Scientist: The target is a DUF4177 domain-containing protein from Rhodobacterales.

Its sequence is: MSTWEYKVVPAPKKGTKVRGIKGPEERFAHTLETLMNEMGIIGWEFQRVEILPSLERSGLTGTTTEWRNILVFRRPRTEKN

The starting antibody Fv, numbered sequentially along each chain, is: VH: QVQLQQSDAELVKPGASVKISCKASGYGITYRAFHWVKQKPEQGLEWIGYIMIVIEEIKYNEKFKGKATLTADKSSSTAYMQLNSLTSEDSAVYFCKMGAQVYWGQGTTLTVSS VL: DIVMTQSQKFMSTSLGNRVSVTCKASQNVGNRLAWFQQKPGQSPKTLIYSGNIRNSGVPDRFTGSGSGTDFTLTINNVQSEDLAEYFCQQYNGGTVTFGGGTKLEIK

A model of the two together, with the target as the first chain:
Amino acid sequence: MSTWEYKVVPAPKKGTKVRGIKGPEERFAHTLETLMNEMGIIGWEFQRVEILPSLERSGLTGTTTEWRNILVFRRPRTEKN
Amino acid sequence: QVQLQQSDAELVKPGASVKISCKASGYGITYRAFHWVKQKPEQGLEWIGYIMIVIEEIKYNEKFKGKATLTADKSSSTAYMQLNSLTSEDSAVYFCKMGAQVYWGQGTTLTVSS
Amino acid sequence: DIVMTQSQKFMSTSLGNRVSVTCKASQNVGNRLAWFQQKPGQSPKTLIYSGNIRNSGVPDRFTGSGSGTDFTLTINNVQSEDLAEYFCQQYNGGTVTFGGGTKLEIK
């Protein structure tokens, strides 16, 4: 039995401009695909997207709730650092 | 198309440090791992490590821990590799590569001359 | 570390022939294997990735096969421009190791 390590990645908020891809929906899809494939190449398996509340500092004395879109990945933990 | 432009050849003295750059055009570098590879003349290829900004991860081949330091500047789309405490064994061509093995830089020749 | 072995350091062939370059991994790497061509004085060029997927612009006479530990790059109808050194590389789990290379000579 192996243990897992997890990586939580902030979801991209917009597509990166790419030569030959012009629509905002297509750019966004391309950006996500790139991230997924790059993570997979270095051994991270995509698990799910989550939307979670985060209490954030607002000004000097206040707080606000930010809803964060995140991607969750995992890979087998190596026996050494 | 993605192009990786590496910094010019370097001639340095033993004991010095050098910083090799690799600039990507066509894509930002946030969501891709940048790998560095060493090749001595007429020898094989050695993987040095990678840096991936979005996950804040740097991974080194054990042989190069302490020798190499990888950094990146998102705003200039440039990855860097610093090599420390140079010796003649560090004389080689160094390549950056990006993506799933698809894009290679042109190589940077480092000559360490005593 | 995953050791990649290319047992053939040199191969010689004639134009039009078929050659096979082999690569063996010391442990299972799934399909996470790439093949590179490097001509003298040039950067490596990716031929195959994911074991059998041809990179854009690579002629279909180059094919990759195998999985797990045993991989083969096959070059059909060898052309004069195929004079090069061929390397395999594993990228399983984010680490990278290269085979020692196979130099192809054409007579």

Colleague: Every structure here, and every gain, loss or tie, is computed rather than measured.

Scientist: What do VH Y27H, E57M and G99T do in the first round?

Colleague: They leave predicted affinity about level, so the starting design remains the running best. In CDR-H2, M57 trades a salt bridge with target R75 for packing against K7, M39 and W44. H27 loses the hydrogen bond to target H30, while T99 gains one to E38. These exchanges may offset each other.

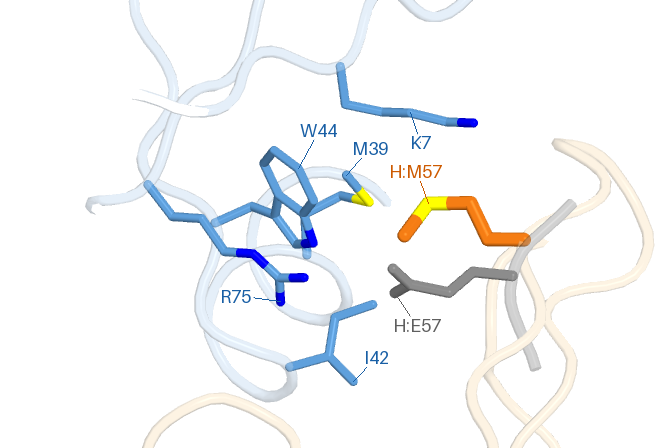
VH E57M near target K7, M39, W44 and R75, with the old side chain gray, the new one orange and target residues blue. Each close-up shows one of several predicted models, with close polar atoms joined by dashes; the discussion ignores those that don't recur across predictions.

Scientist: And VL I53T, Y91I and G93L?

Colleague: That combination is expected to enhance affinity and becomes the running best. In CDR-L3, I91 keeps the tyrosine's contact with target I41, and L93 rests against G43, which glycine only grazed. VH E57 also gains a hydrogen bond to target W44. Position 53 has no lasting contact either way, and no single replacement can take the credit.

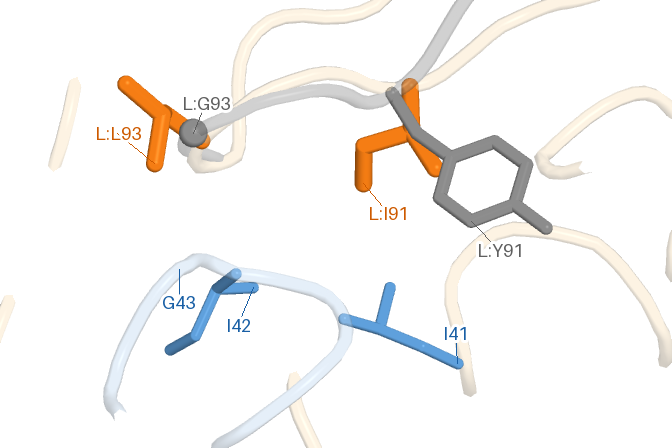
VL G93L and Y91I beside target I41, I42 and G43.

Scientist: What about VH V54L alone?

Colleague: Predicted affinity hardly moves, so valine stays. The longer leucine settles against target V9, where valine only brushed V9 and L35. That added hydrophobic contact seems insufficient by itself.

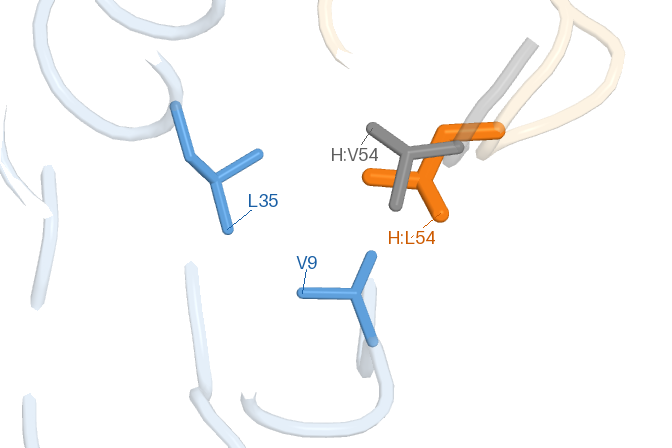
VH V54L beside target V9 and L35.

Scientist: How do VH Y31E and R32K fare?

Colleague: They come out behind in the prediction and are dropped. In CDR-H1, K32 preserves arginine's contacts with target T34 and E38. E31 still reaches target T31 and L35 but loses P12. Putting a charge where an aromatic ring covered a largely nonpolar patch is a plausible cost.

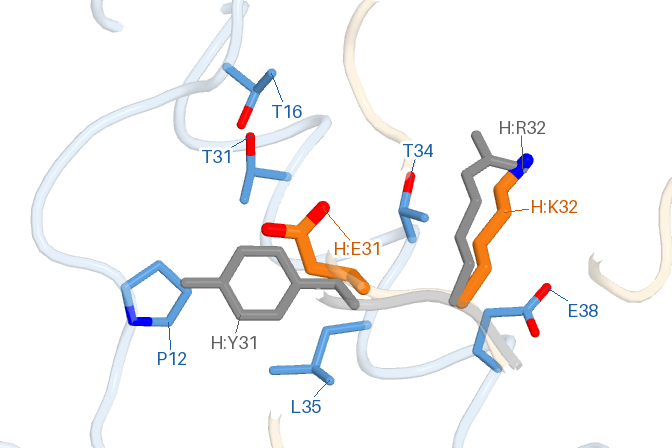
VH Y31E and R32K near target P12, T31, T34, L35 and E38.

Scientist: What happens with VH A100G and VL G94R?

Colleague: The pair is expected to reduce affinity, so neither stays. VH G100 gains a backbone hydrogen bond to target E38, and VL R94 reaches target T78 and forms a salt bridge with E79. However, VH E57 loses its hydrogen bond to target W44. The new salt bridge lies near the target's chain end, where mobility might limit its value.

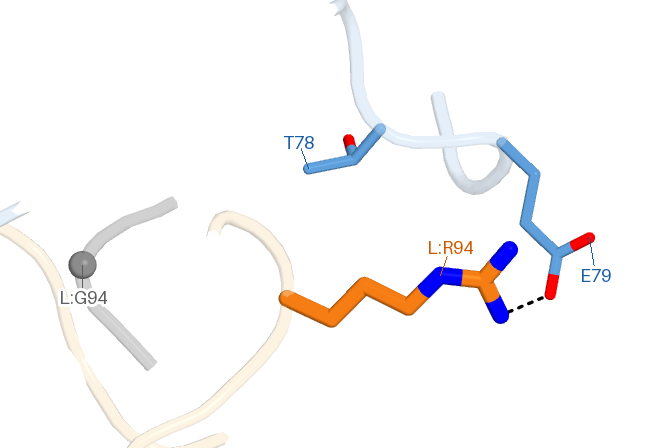
VL G94R near target T78 and E79, with the old binder overlaid on the new pose.

Scientist: And VH G26D, Y50G and I55V?

Colleague: They fall far behind in the prediction and are discarded. Previously, Y50 lay against target I42, I55 against K7, M39 and W44, and G26 just skimmed K17. The variant cannot be placed reliably, so its contacts are unknown. Stripping hydrophobic bulk from CDR-H2 is a reasonable suspect.

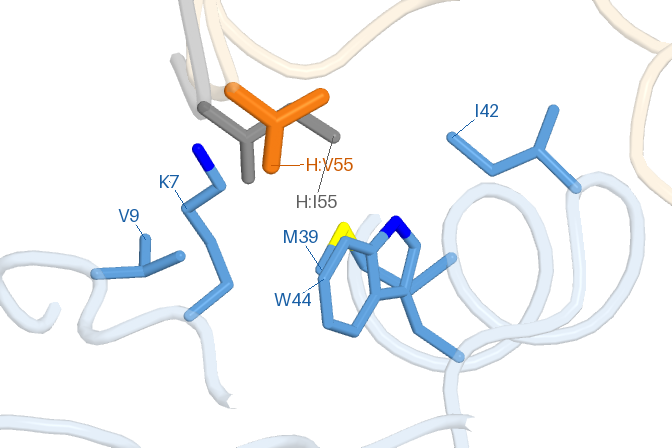
VH I55V with target K7, V9, M39, I42 and W44.

Scientist: What follows from VH G28D and R32Y with VL L93G?

Colleague: The prediction is essentially a tie, and the running best stands. VH D28 gains contact with target T16, and Y32 covers T34 and E38 as arginine did. VL G93 gives up its packing on target G43, while VH K59 sits near the like-charged target R75. Neither the VH arginine nor the VL leucine appears indispensable.

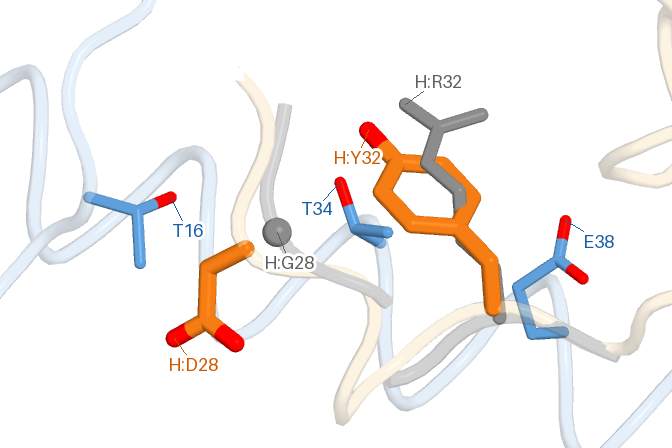
VH R32Y and G28D near target T16, T34 and E38.

Scientist: What does VH I53A do?

Colleague: It comes out ahead in the prediction and joins the running best. Neither residue touches the target consistently, but hydrogen bonds appear elsewhere, from the VH G28 backbone to target T16 and between the backbones of VL G94 and target I41. The effect seems indirect, perhaps through how CDR-H2 settles.

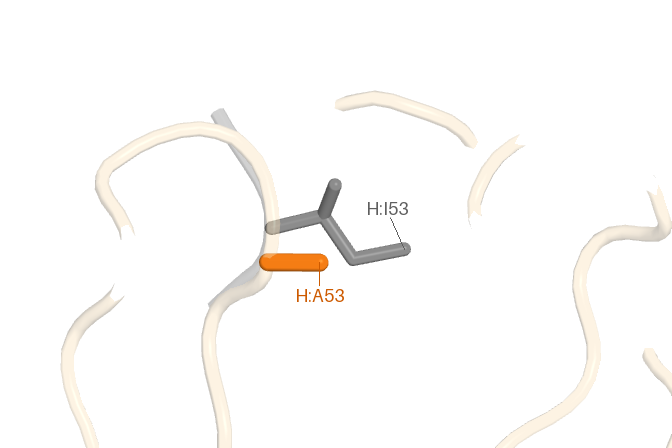
VH I53A, with no target residue close enough to show.

Scientist: How about VH Y31W with VL L93F?

Colleague: Affinity is expected to fall, so both are set aside. VH W31 covers the same target P12, T31 and L35 as tyrosine, and VL F93 leans on G43. The hydrogen bond from VH G28 to target T16 disappears. The larger rings may shift the fit while reaching nothing new.

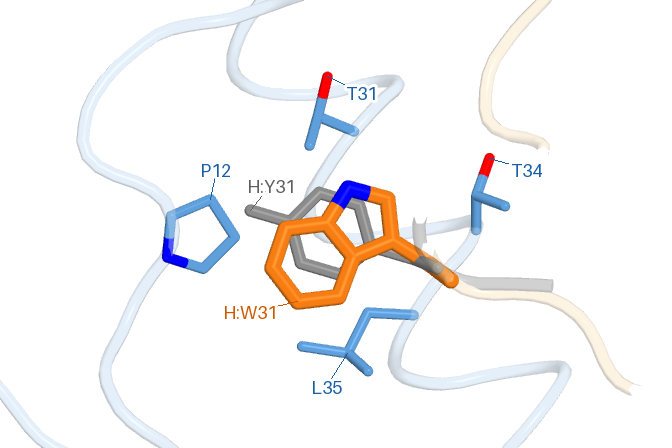
VH Y31W beside target P12, T31, T34 and L35.

Scientist: And VH Y31F and M52Y with VL L93T?

Colleague: A large drop in affinity is predicted, and none is kept. VH F31 retains tyrosine's partners, Y52 extends from target M39 to E38 and I42, and VL T93 remains peripheral. VH G28 loses its bond to target T16, and VH R32 loses contact with E38. These modest shifts don't readily explain so large a drop.

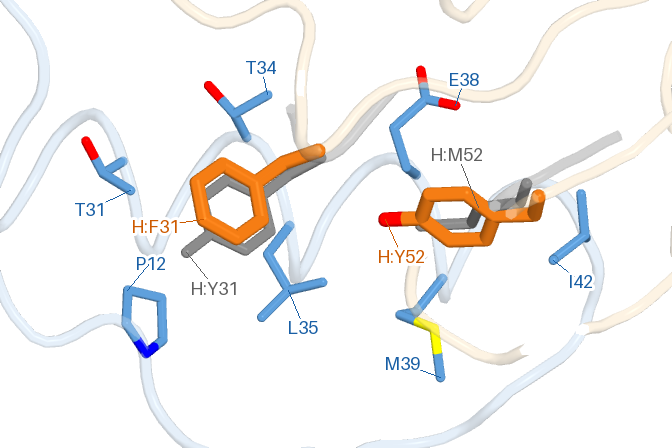
VH Y31F and M52Y near target P12, T31, L35, E38, M39 and I42.

Scientist: What about VH G28R alone?

Colleague: It is roughly neutral in the prediction, so glycine remains. Arginine finds no stable partner and forfeits the backbone hydrogen bond to target T16. VH Y27 leaves target V18, while VH M52 gains contact with E38. The T16 bond therefore looks dispensable.

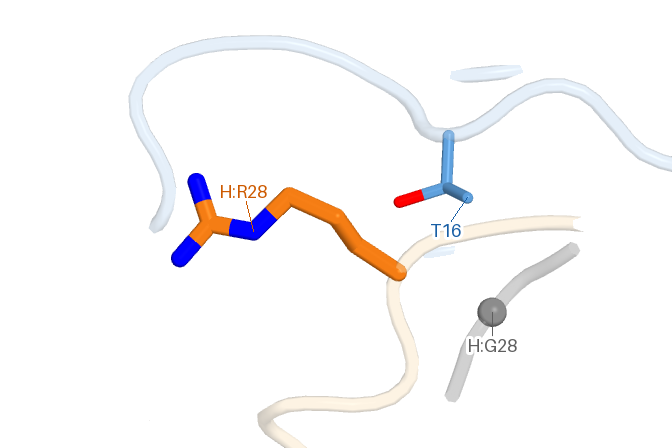
VH G28R near target T16, with the old binder overlaid on the new pose.

Scientist: How do VH A33T and A100L turn out?

Colleague: They are expected to enhance affinity, and both enter the running best. T33 keeps the backbone hydrogen bond to target E38 and adds one through its hydroxyl. In CDR-H3, where alanine made only glancing contact, L100 fits against target N37, E38 and I41 and bonds to E38 through its backbone. VH G28 and I55 lose backbone bonds to target T16 and K7, but the closer grip around E38 probably outweighs that.

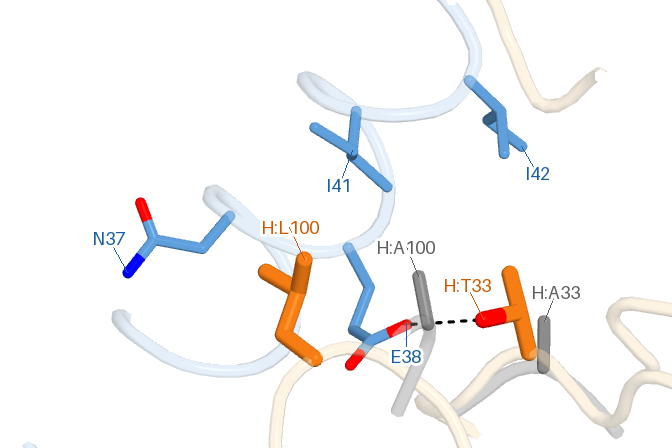
VH A100L and A33T near target N37, E38, I41 and I42, with the old binder overlaid on the new pose.

Scientist: What of VH R32T and E57D with VL R32V?

Colleague: This round comes out behind in the prediction and is not retained. VH T32 hydrogen-bonds to target E38 but leaves T34, and VL V32 still touches target I41. VH D57 loses both the salt bridge to target R75 and the hydrogen bond to W44. Aspartate may be too short to keep those links, and it offers none of the packing that methionine supplied.

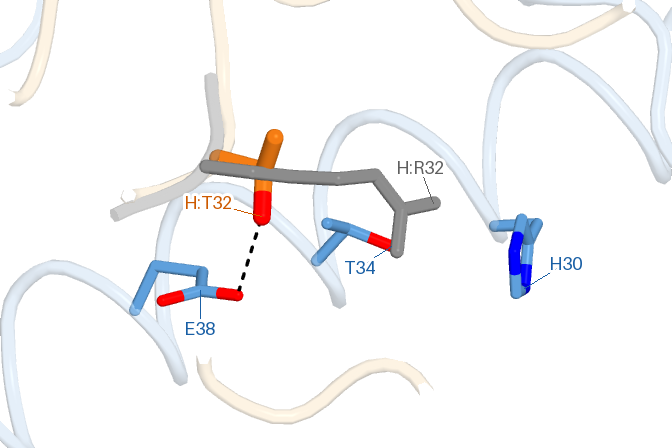
VH R32T near target H30, T34 and E38.

Scientist: And VH Y27E with VL L93M?

Colleague: Expected affinity is about the same, leaving the running best untouched. VH E27 contacts target V18 as tyrosine did, VL M93 reaches G43 and R75, and VH R32 forms a salt bridge with target E38. The extra contacts bring no clear benefit, and position 27 seems tolerant.

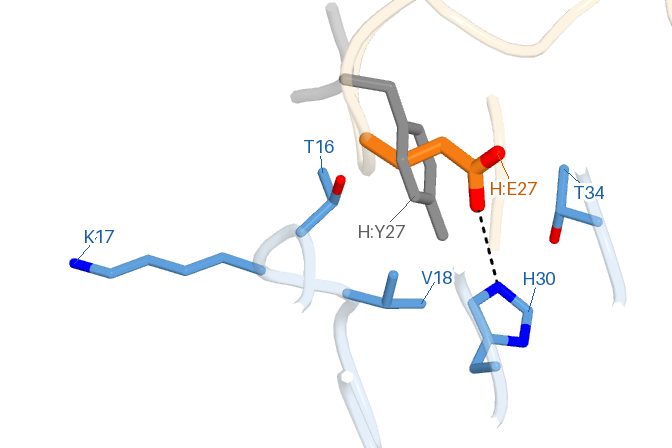
VH Y27E near target T16, K17, V18, H30 and T34.

Scientist: What do VH R32Y, M52Y and V54L do?

Colleague: Together they come out ahead in the prediction and become the running best. Y32 rests on target T34 and leaves E38, against which VH T33 now packs. Y52 covers target E38, M39 and I42, as methionine did, and L54 engages both V9 and L35. Each appeared earlier in a level or much poorer round, so their value probably depends on the surrounding residues.

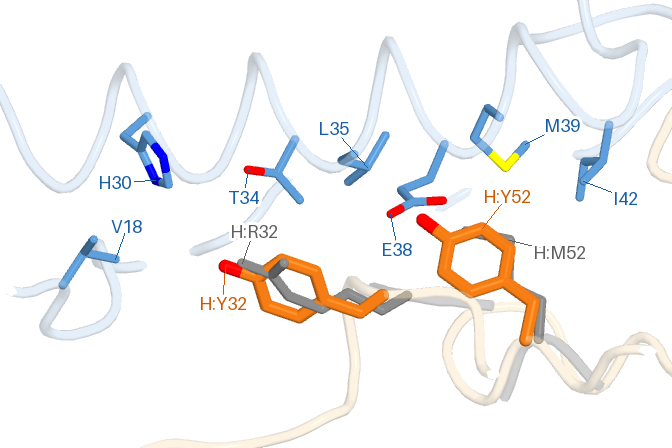
VH M52Y and R32Y near target T34, L35, E38, M39 and I42.

Scientist: Which design is best overall?

Colleague: That last one, which is far ahead of the start in the prediction, although its modelled interface is only moderately certain. It carries VH R32Y, A33T, M52Y, I53A, V54L and A100L, with VL I53T, Y91I and G93L.

Its sequence is: VH: QVQLQQSDAELVKPGASVKISCKASGYGITYYTFHWVKQKPEQGLEWIGYIYALIEEIKYNEKFKGKATLTADKSSSTAYMQLNSLTSEDSAVYFCKMGLQVYWGQGTTLTVSS VL: DIVMTQSQKFMSTSLGNRVSVTCKASQNVGNRLAWFQQKPGQSPKTLIYSGNTRNSGVPDRFTGSGSGTDFTLTINNVQSEDLAEYFCQQINLGTVTFGGGTKLEIK

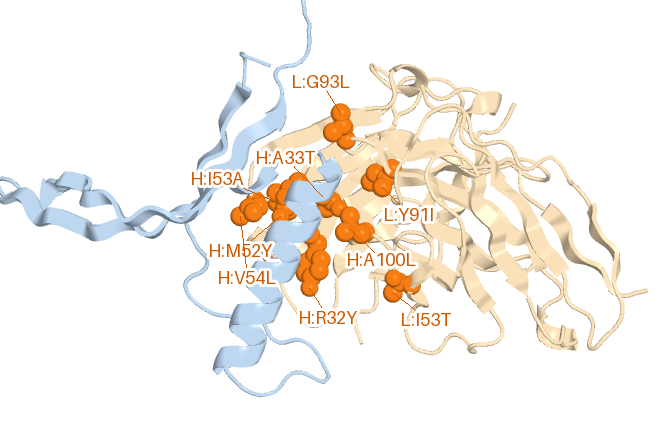
The final complex, with the target pale blue, the binder pale orange and side chains that differ from the start as orange spheres.

Scientist: What does this target want from a binder?

Colleague: The predictions favor hydrophobic coverage of the helix bearing target T34, L35, M39, I41 and I42, with hydrogen bonds to its E38. VH T33 and the backbone of L100 supply those bonds. Tyrosines at VH 31, 32, 50 and 52 lie along the helix, while aliphatic VH L54, I55 and L100 and VL I91 cover target V9, L35, M39, W44 and I41. Glutamate at VH 57 reaches target R75 and W44, and VL G94 offers its backbone to I41. Alanine is preferred to isoleucine at VH 53, away from the contact surface.

The predictions argue against replacing VH Y31, shrinking VH Y50 and I55, shortening VH E57 or putting arginine at VL 94. Each of those came with other replacements, so these cautions rest on combinations.